Engineer: The target is the carbon dioxide-concentrating mechanism protein CcmK: MNGNALGLIETMGLVCLITSVDAMLKAASVELASPIIKLDGGVVSVMVRGDVSSVRAAVEAGAEAASKSGELRAAHVIPRPGQAIVQAYAGGSR

The starting antibody Fv, numbered sequentially along each chain, is: VH: QVQLVQSGAEVKKPGASVKVSCKASGYTFASYFLHWVRQAPGQGLEWMGYIHLRLGVIHYNEKFKGKATMTSDTSASTAYMELSSLRSDDTAVYYCARKAFLSPNDLGYWGQGTTVTVSS VL: DIVMTQSPSTLSASVGDRVTITCKASQSIYSDLAWYQQKPGKAPKLLISDANKLQSGVPSRFSGSGSGTEFTLTISSLQPDDFATYFCQQTLESTLTFGQGTKLEIK

Modelled complex:
Amino acid sequence: MNGNALGLIETMGLVCLITSVDAMLKAASVELASPIIKLDGGVVSVMVRGDVSSVRAAVEAGAEAASKSGELRAAHVIPRPGQAIVQAYAGGSR
Amino acid sequence: QVQLVQSGAEVKKPGASVKVSCKASGYTFASYFLHWVRQAPGQGLEWMGYIHLRLGVIHYNEKFKGKATMTSDTSASTAYMELSSLRSDDTAVYYCARKAFLSPNDLGYWGQGTTVTVSS
Amino acid sequence: DIVMTQSPSTLSASVGDRVTITCKASQSIYSDLAWYQQKPGKAPKLLISDANKLQSGVPSRFSGSGSGTEFTLTISSLQPDDFATYFCQQTLESTLTFGQGTKLEIK
């Protein structure tokens, strides 16, 4: 896997998340690391992966876009994720 | 406004157990890593582990596996840490802490601490 | 685990002094380092993230520098409110580790 950093964006509502994902993918060389995760109460999230600098740039852009278009709930950058995190969420994509 | 409010001080005898609580408010509880950190009297900070409900992960510092059990109640926005088979060297202040927004693993929000004293 | 070593363990200084606290990592952590301030009886307070990014509300007399394995926290003109214990922490790995602390004392 090129780069092992993970990014996560969580929003209220799918439209806000899609806007955030669009900004993330345009801002840096990252790829989706999870499907869209649907949670109770209309909360949705997604993970991206890449090298640390790309993931940081993507998550910053995605968080800004989400904040402007709706309700951003969380944003995370995990530069060297532990094996449990990788196995639980990112490992399932490949 | 993010707040972490912990349960009150505890005095225990060796061999007993204790359960410290950390009630969160001002953010979506399940969406952030919640960490536990201890500080023995006159000592530095020692990371014990974290829990993240949305990601479904719990990660313990190897030193505390078997000593500490982290759980949570999402409906009450409350995290718990249970310490078992207490010894005198478990005497410490125990903090819960939340990761700062957008930062990697920085702890931006801290509870006030819970003093656990273990004495015979 | 990444071991963080601070120096000095105790530092005596006067109001108005420029002080520097050093933190060394056992391996490169790039710029993934945080600094905390802790006063007696209180929880730690995050001062600096990413080696040099001041947190909101932190006075500008605090600054951080360094990368790789060596990092410094500098207070340019020490104020009475700055007498406390300071900790560094690597933020690269999900297994968090802290320096042992530096106690900054008056005089």

Analyst: All structures and binding effects here are predicted, not measured.

Engineer: What does light Y30→D do?

Analyst: The starting design has no reliable pose, so this CDR-L1 tyrosine's contacts are unknown. The change is expected to help, and the variant becomes the reference. The aspartate holds no lasting contact with the target, so contacts do not explain the gain.

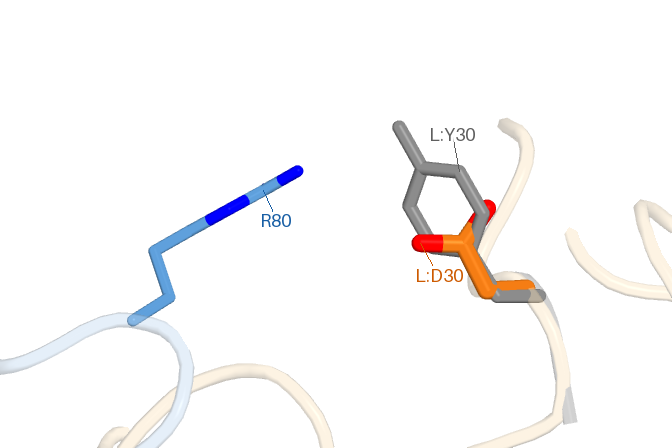
Light Y30→D is shown with target R80, with the old side chain gray, the new one orange and target residues blue. Here and below, any dashes link polar atoms that lie close in one sampled model; the text counts only contacts that most of the models share.

Engineer: And heavy Y32→E?

Analyst: This CDR-H1 tyrosine rests against target A74 and H76 and hydrogen-bonds to the backbone of R73. Glutamate is expected to hurt badly, so the reference stands. No dependable pose remains, perhaps because a charged, flexible side chain cannot replace the ring's packing.

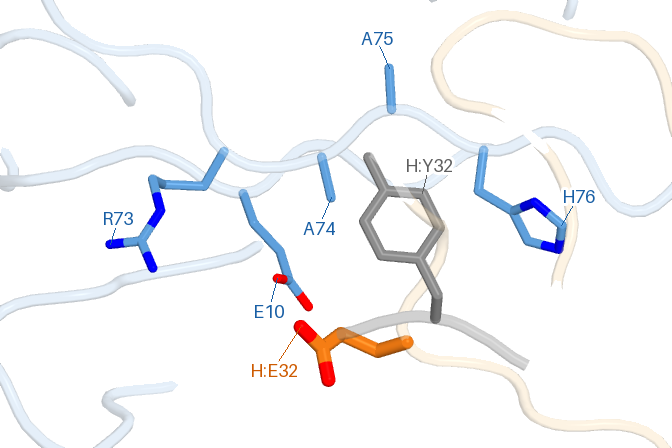
Heavy Y32→E is shown with target E10, R73, A74 and H76.

Engineer: What about heavy Y32→F with light S94→D?

Analyst: The tyrosine has those same contacts, while the CDR-L3 serine only grazes target I78, R80, G82 and I85. Together the changes are expected to help, and both enter the reference. Phenylalanine keeps the packing without the hydrogen bond, and aspartate bonds to the backbone of target G82. Heavy F33 also gains contact with target H76, and heavy V57 with target I85. Either change could be responsible.

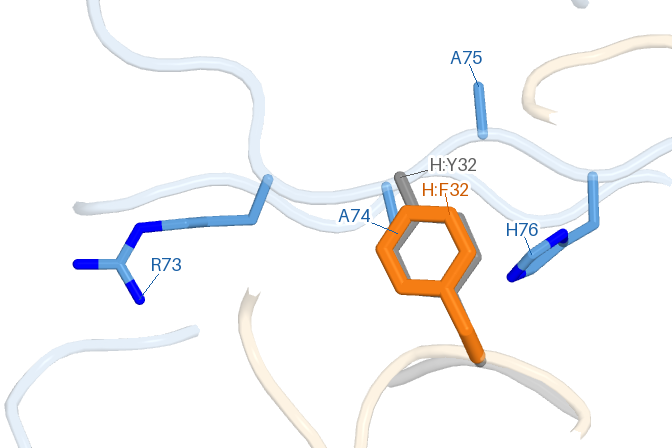
Heavy Y32→F is shown with target R73, A74, A75 and H76.

Engineer: How does light L92→Y fare?

Analyst: This CDR-L3 leucine lies against target P79 and R80. The change is expected to hurt and is dropped. Tyrosine still meets R80 and adds a backbone hydrogen bond to it, but leaves P79. Light Q27 loses its hydrogen bond to target R80, and light E93 its salt bridge, suggesting that the ring disturbs the arrangement around that arginine.

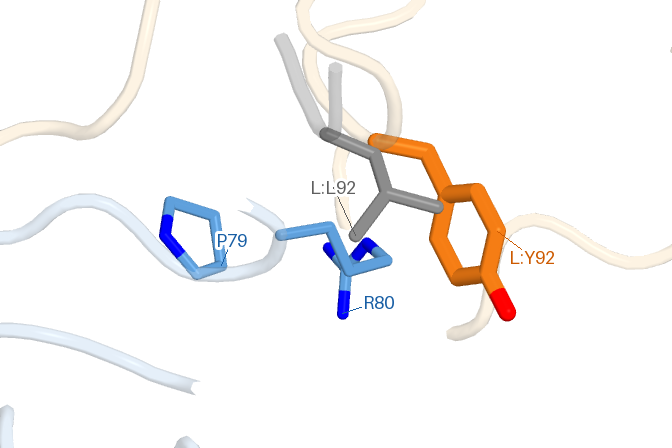
Light L92→Y is shown with target P79 and R80.

Engineer: And light L92→F?

Analyst: Replacing the same leucine on target P79 and R80 is again expected to hurt, so it stays. Phenylalanine touches only R80, and the light Q27 hydrogen bond disappears again. That points to the ring's bulk or shape more than to tyrosine's hydroxyl.

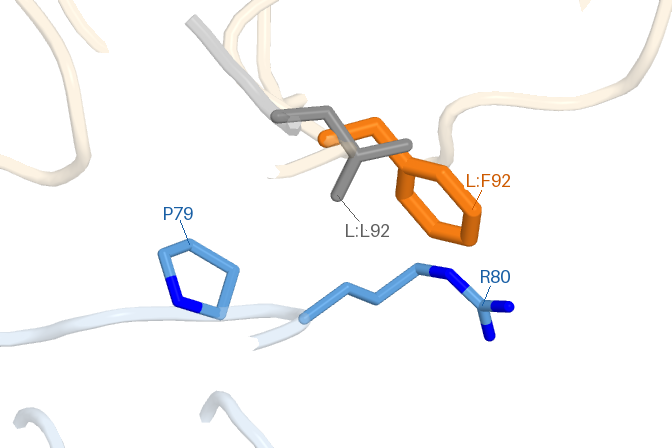
Light L92→F is shown with target P79 and R80.

Engineer: What happens with heavy S31→I?

Analyst: This CDR-H1 serine hydrogen-bonds to target E10 and, through its backbone, to target H76. Isoleucine is expected to hurt severely and is not kept. The complex has no trustworthy pose, plausibly because a branched, nonpolar side chain takes more room and offers the glutamate no hydrogen bond.

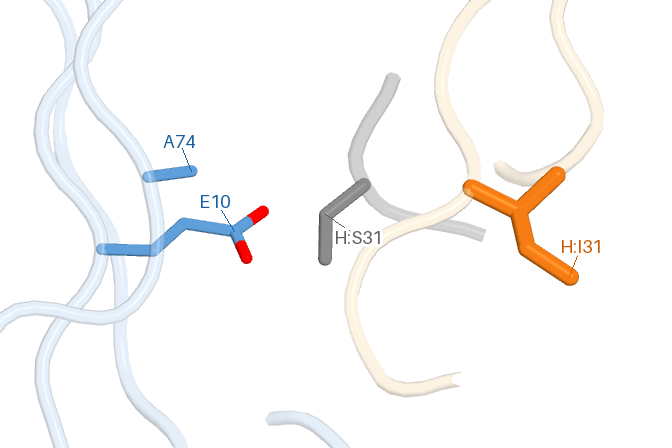
Heavy S31→I is shown with target E10 and A74.

Engineer: What about heavy R54→K?

Analyst: The CDR-H2 arginine forms a salt bridge with target E10 and leans on L39. Lysine is expected to hurt, leaving the reference unchanged. It preserves both interactions, so the local contacts explain little, though heavy V57 loses touch with target A84.

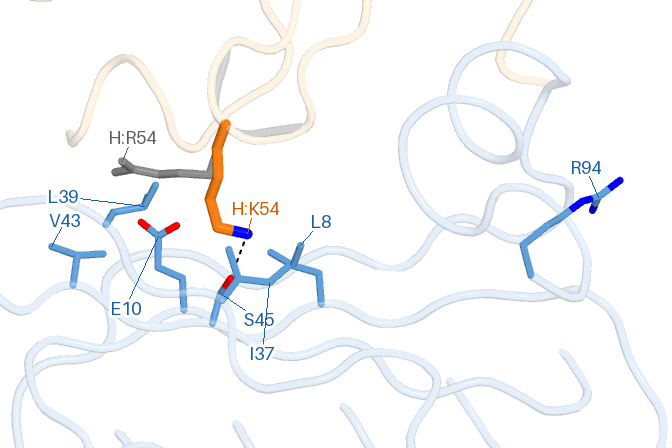
Heavy R54→K is shown with target L8, E10, I37 and L39.

Engineer: And heavy T28→A?

Analyst: This CDR-H1 threonine only brushes target R73. The expected effect is about neutral, and threonine stays. Alanine brushes the same residue, while heavy R54 comes near the like charge of target R73. The threonine side chain seems to contribute little.

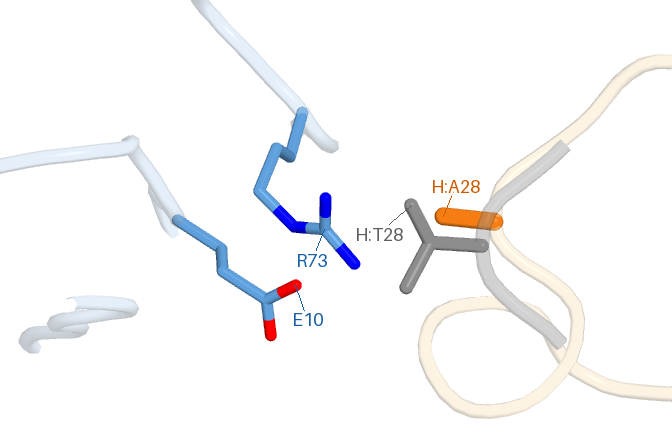
Heavy T28→A is shown with target E10 and R73.

Engineer: The next step pairs heavy L53→M with heavy L55→V. What follows?

Analyst: In CDR-H2, heavy L53 has no persistent target contact, and heavy L55 lightly touches target L8, M47 and A88. The pair is expected to hurt, and neither is kept. Methionine finds no steady partner either, while valine settles against target Y89. These contacts do not reveal the cause.

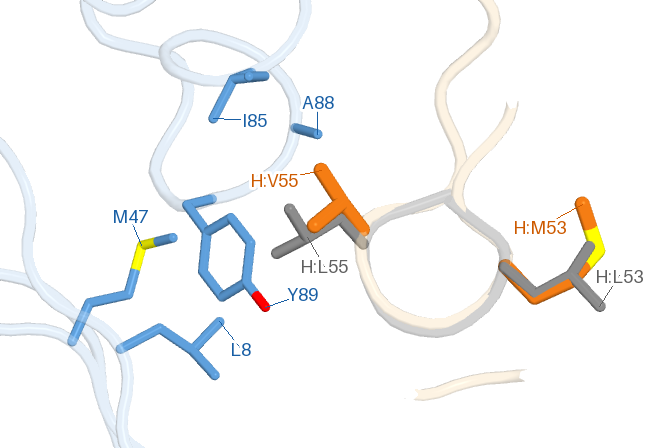
Heavy L53→M and L55→V are shown with target L8, M47, A88 and Y89.

Engineer: How about heavy H52→F with heavy R54→G?

Analyst: The histidine skims target H76, and the arginine has its salt bridge to target E10 and contact with L39. This pair is expected to help, and both join the reference. Phenylalanine lies against target L8, while glycine just reaches I37. Heavy L102 shifts its packing from target A75 to V59 and gains a backbone hydrogen bond with V77. Better nonpolar packing may outweigh the lost salt bridge, but the two effects cannot be separated.

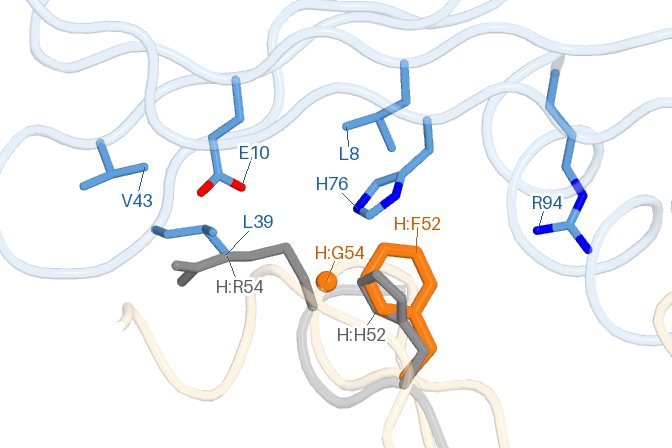
Heavy H52→F and R54→G are shown with target L8, E10, L39 and H76.

Engineer: What does light L92→Y do on this reference?

Analyst: The leucine now rests on target R80, with a hydrogen bond between their backbones. Here tyrosine is expected to hurt greatly, so leucine remains. Tyrosine keeps similar contacts, and light D32 gains a salt bridge to target R80, but light Q27 again loses its bond. Heavy L102 also gives up target V59 and V77. As before, a ring probably fits poorly beside the arginine.

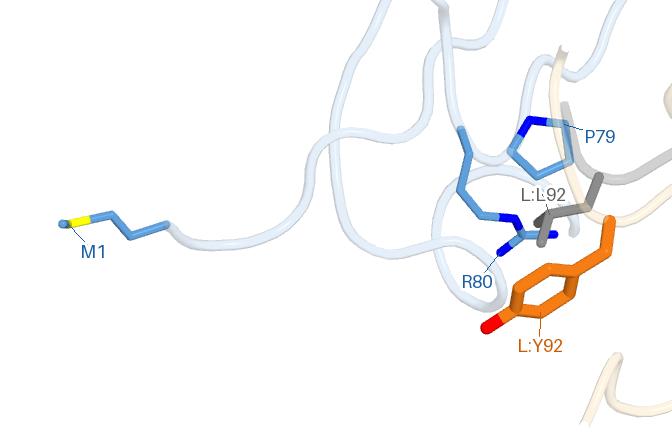
Light L92→Y is shown with target M1, P79 and R80.

Engineer: And heavy S31→F?

Analyst: The serine still bonds to target E10 and H76. The change is expected to hurt a great deal and is discarded. Phenylalanine keeps the backbone bond and touches target E10, L39, V43 and R73, but the hydrogen bond to E10 goes, and heavy K99 leaves target H76. Extra packing apparently cannot replace a small, well-placed hydroxyl.

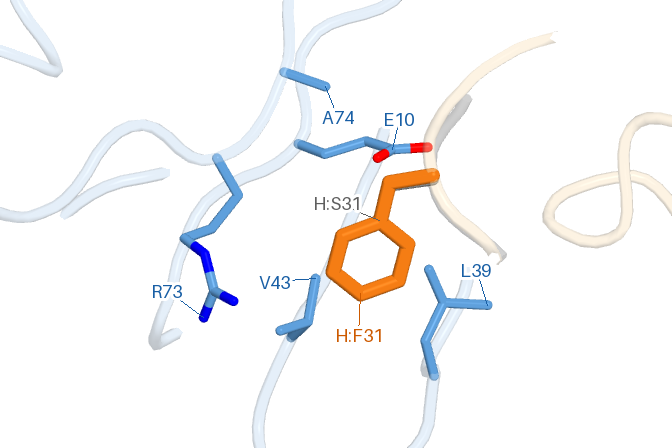
Heavy S31→F is shown with target E10, L39, V43 and R73.

Engineer: What about heavy F101→W with heavy L102→Q?

Analyst: In CDR-H3, the phenylalanine covers target L72, A74 and A75. The leucine touches target V59 and makes backbone bonds with A75 and V77. Changing both is expected to hurt, so the reference holds. Tryptophan adds contact with target R73, while glutamine holds on to A75 but loses V59 and V77. This largely nonpolar patch may disfavor the polar amide or the larger ring.

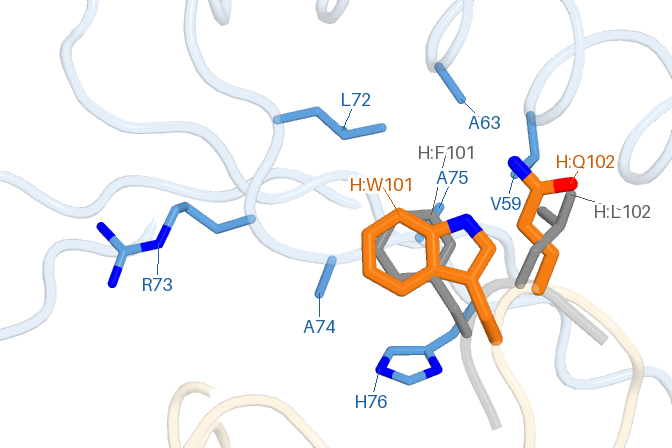
Heavy F101→W and L102→Q are shown with target V59, L72, R73, A74 and A75.

Engineer: How does heavy T28→Y compare?

Analyst: In this reference, the threonine hydrogen-bonds to target R73. Tyrosine is expected to make little difference and is not adopted. It lies on target R73 and bonds to E71, and heavy P104 gains contact with target R56. With alanine also neutral, the position looks tolerant.

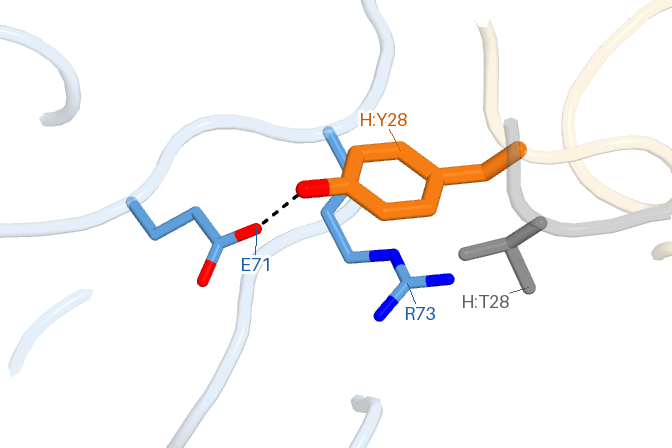
Heavy T28→Y is shown with target E71 and R73.

Engineer: And heavy F52→N with light D50→Q?

Analyst: The phenylalanine sits against target L8, and the CDR-L2 aspartate forms a salt bridge with target R56. This step is expected to hurt sharply, and neither change is kept. No reliable pose emerges. Losing the nonpolar contact, the charge pair or both could account for that.

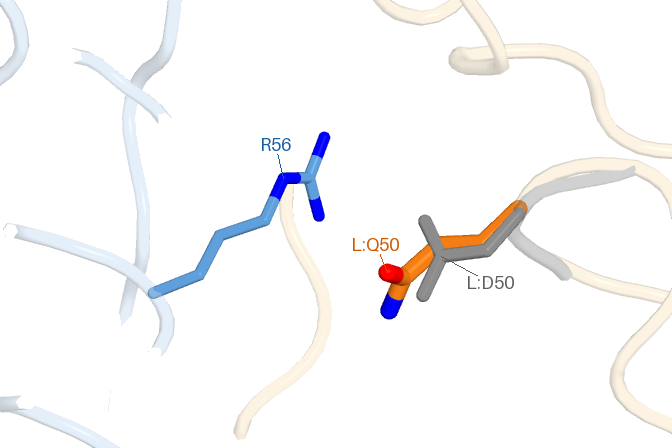
Light D50→Q is shown with target R56, with the variant laid onto the earlier design's pose.

Engineer: What comes of heavy F32→Y with light L92→Y?

Analyst: The phenylalanine contacts target A74 and H76, and the leucine has its packing and backbone bond with target R80. The combination is expected to hurt badly and is set aside. Heavy Y32 regains its bond to the backbone of target R73. Light Y92 stays on target R80, but light Q27 loses its bond there and light E93 its packing. Light L92→Y is very costly alone, so heavy F32→Y need not be to blame.

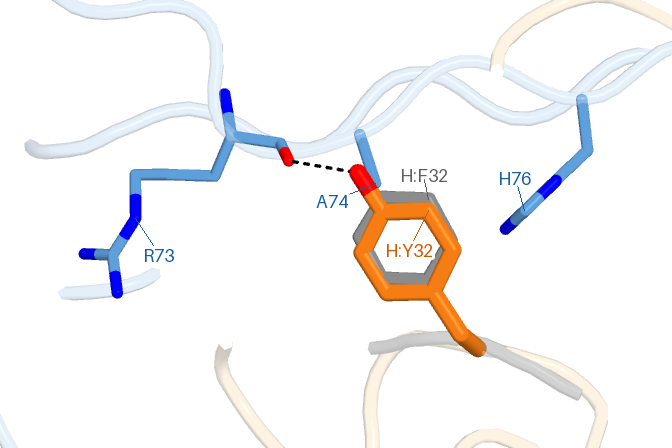
Heavy F32→Y is shown with target R73, A74 and H76.

Engineer: And heavy S31→N with heavy F33→L?

Analyst: The serine bonds to target E10 and H76, while the phenylalanine spans target H76, I78 and I85. These changes are expected to hurt severely, so both original residues stay. The pose becomes too uncertain to read. Asparagine may be too large, like the other replacements for this serine, though the missing ring could also matter.

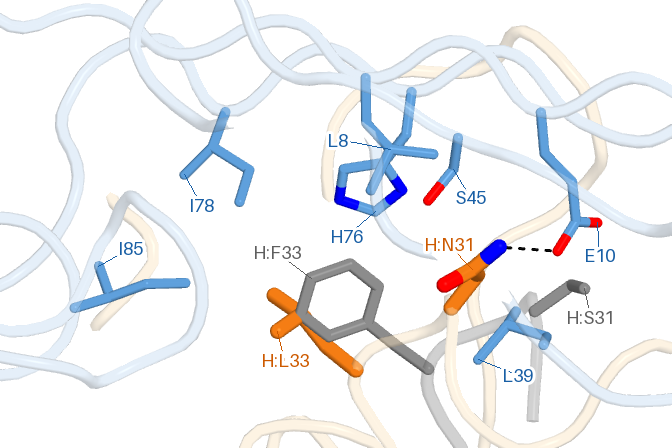
Heavy S31→N and F33→L are shown with target E10, H76, I78 and I85.

Engineer: What does light D32→L do?

Analyst: This CDR-L1 aspartate forms a salt bridge with target R56. Leucine is expected to help and is carried forward. It rests on target P79, while heavy F52, L55 and P104 gain contact with target H76, L8 and R56, respectively. Heavy L102 loses target V59 and V77. Nonpolar packing on the proline may be worth more than the salt bridge, particularly as light D50 still pairs with target R56.

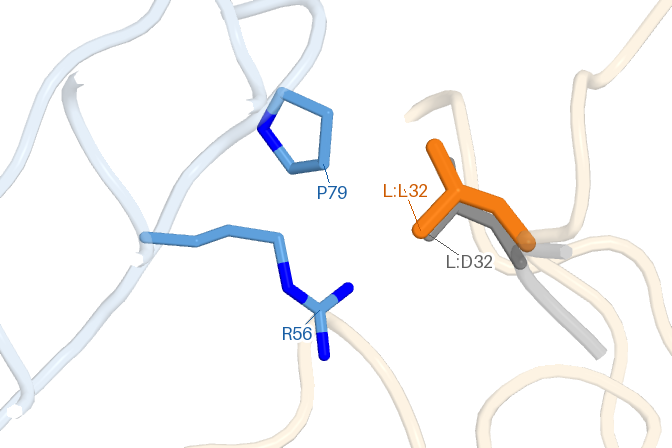
Light D32→L is shown with target R56 and P79.

Engineer: Which design ranks best overall?

Analyst: The one carrying heavy Y32→F, H52→F and R54→G with light Y30→D, D32→L and S94→D. It has a confidently modelled interface and is predicted to bind far better than the start.

Its sequence is: VH: QVQLVQSGAEVKKPGASVKVSCKASGYTFASFFLHWVRQAPGQGLEWMGYIFLGLGVIHYNEKFKGKATMTSDTSASTAYMELSSLRSDDTAVYYCARKAFLSPNDLGYWGQGTTVTVSS VL: DIVMTQSPSTLSASVGDRVTITCKASQSIDSLLAWYQQKPGKAPKLLISDANKLQSGVPSRFSGSGSGTEFTLTISSLQPDDFATYFCQQTLEDTLTFGQGTKLEIK

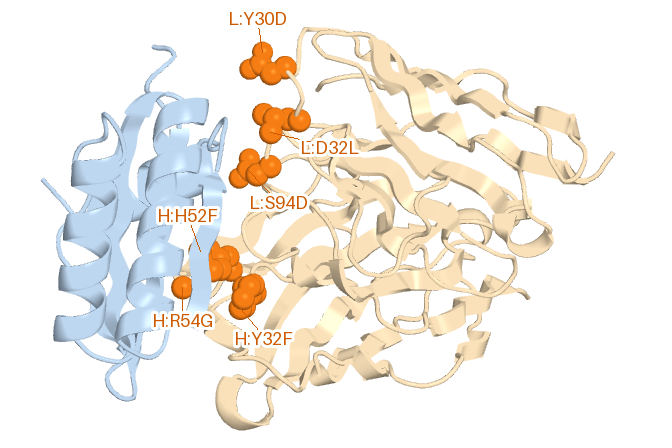
The whole final complex is shown with the target pale blue, the binder pale orange and side chains that differ from the start as orange spheres.

Engineer: What does this target want from a binder?

Analyst: The predictions favor nonpolar cover over its strands and the nearby helix. Aromatic rings at heavy 32, 33, 52 and 101 together meet target L8, L72, A74, H76 and I85. Aliphatic side chains fill in, with heavy L55 and V57 on target I85, heavy L102 on target A75 and light L32 on target P79. Most of the heavy-chain preferences among these rest on contacts or paired changes, so they are less certain individually.

They also favor specific polar partners: a small serine at heavy 31 for target E10, and aspartates at light 50 and 94 for target R56 and the G82 backbone. Target R80 is best served by leucine at light 92, supported by light Q27 and E93. Heavy 28 tolerates both small and large side chains.

The predictions disfavor larger residues at heavy 31, glutamate at heavy 32 and aromatic rings at light 92. They do not reward every salt bridge, since the best design does without those from heavy 54 and light 32.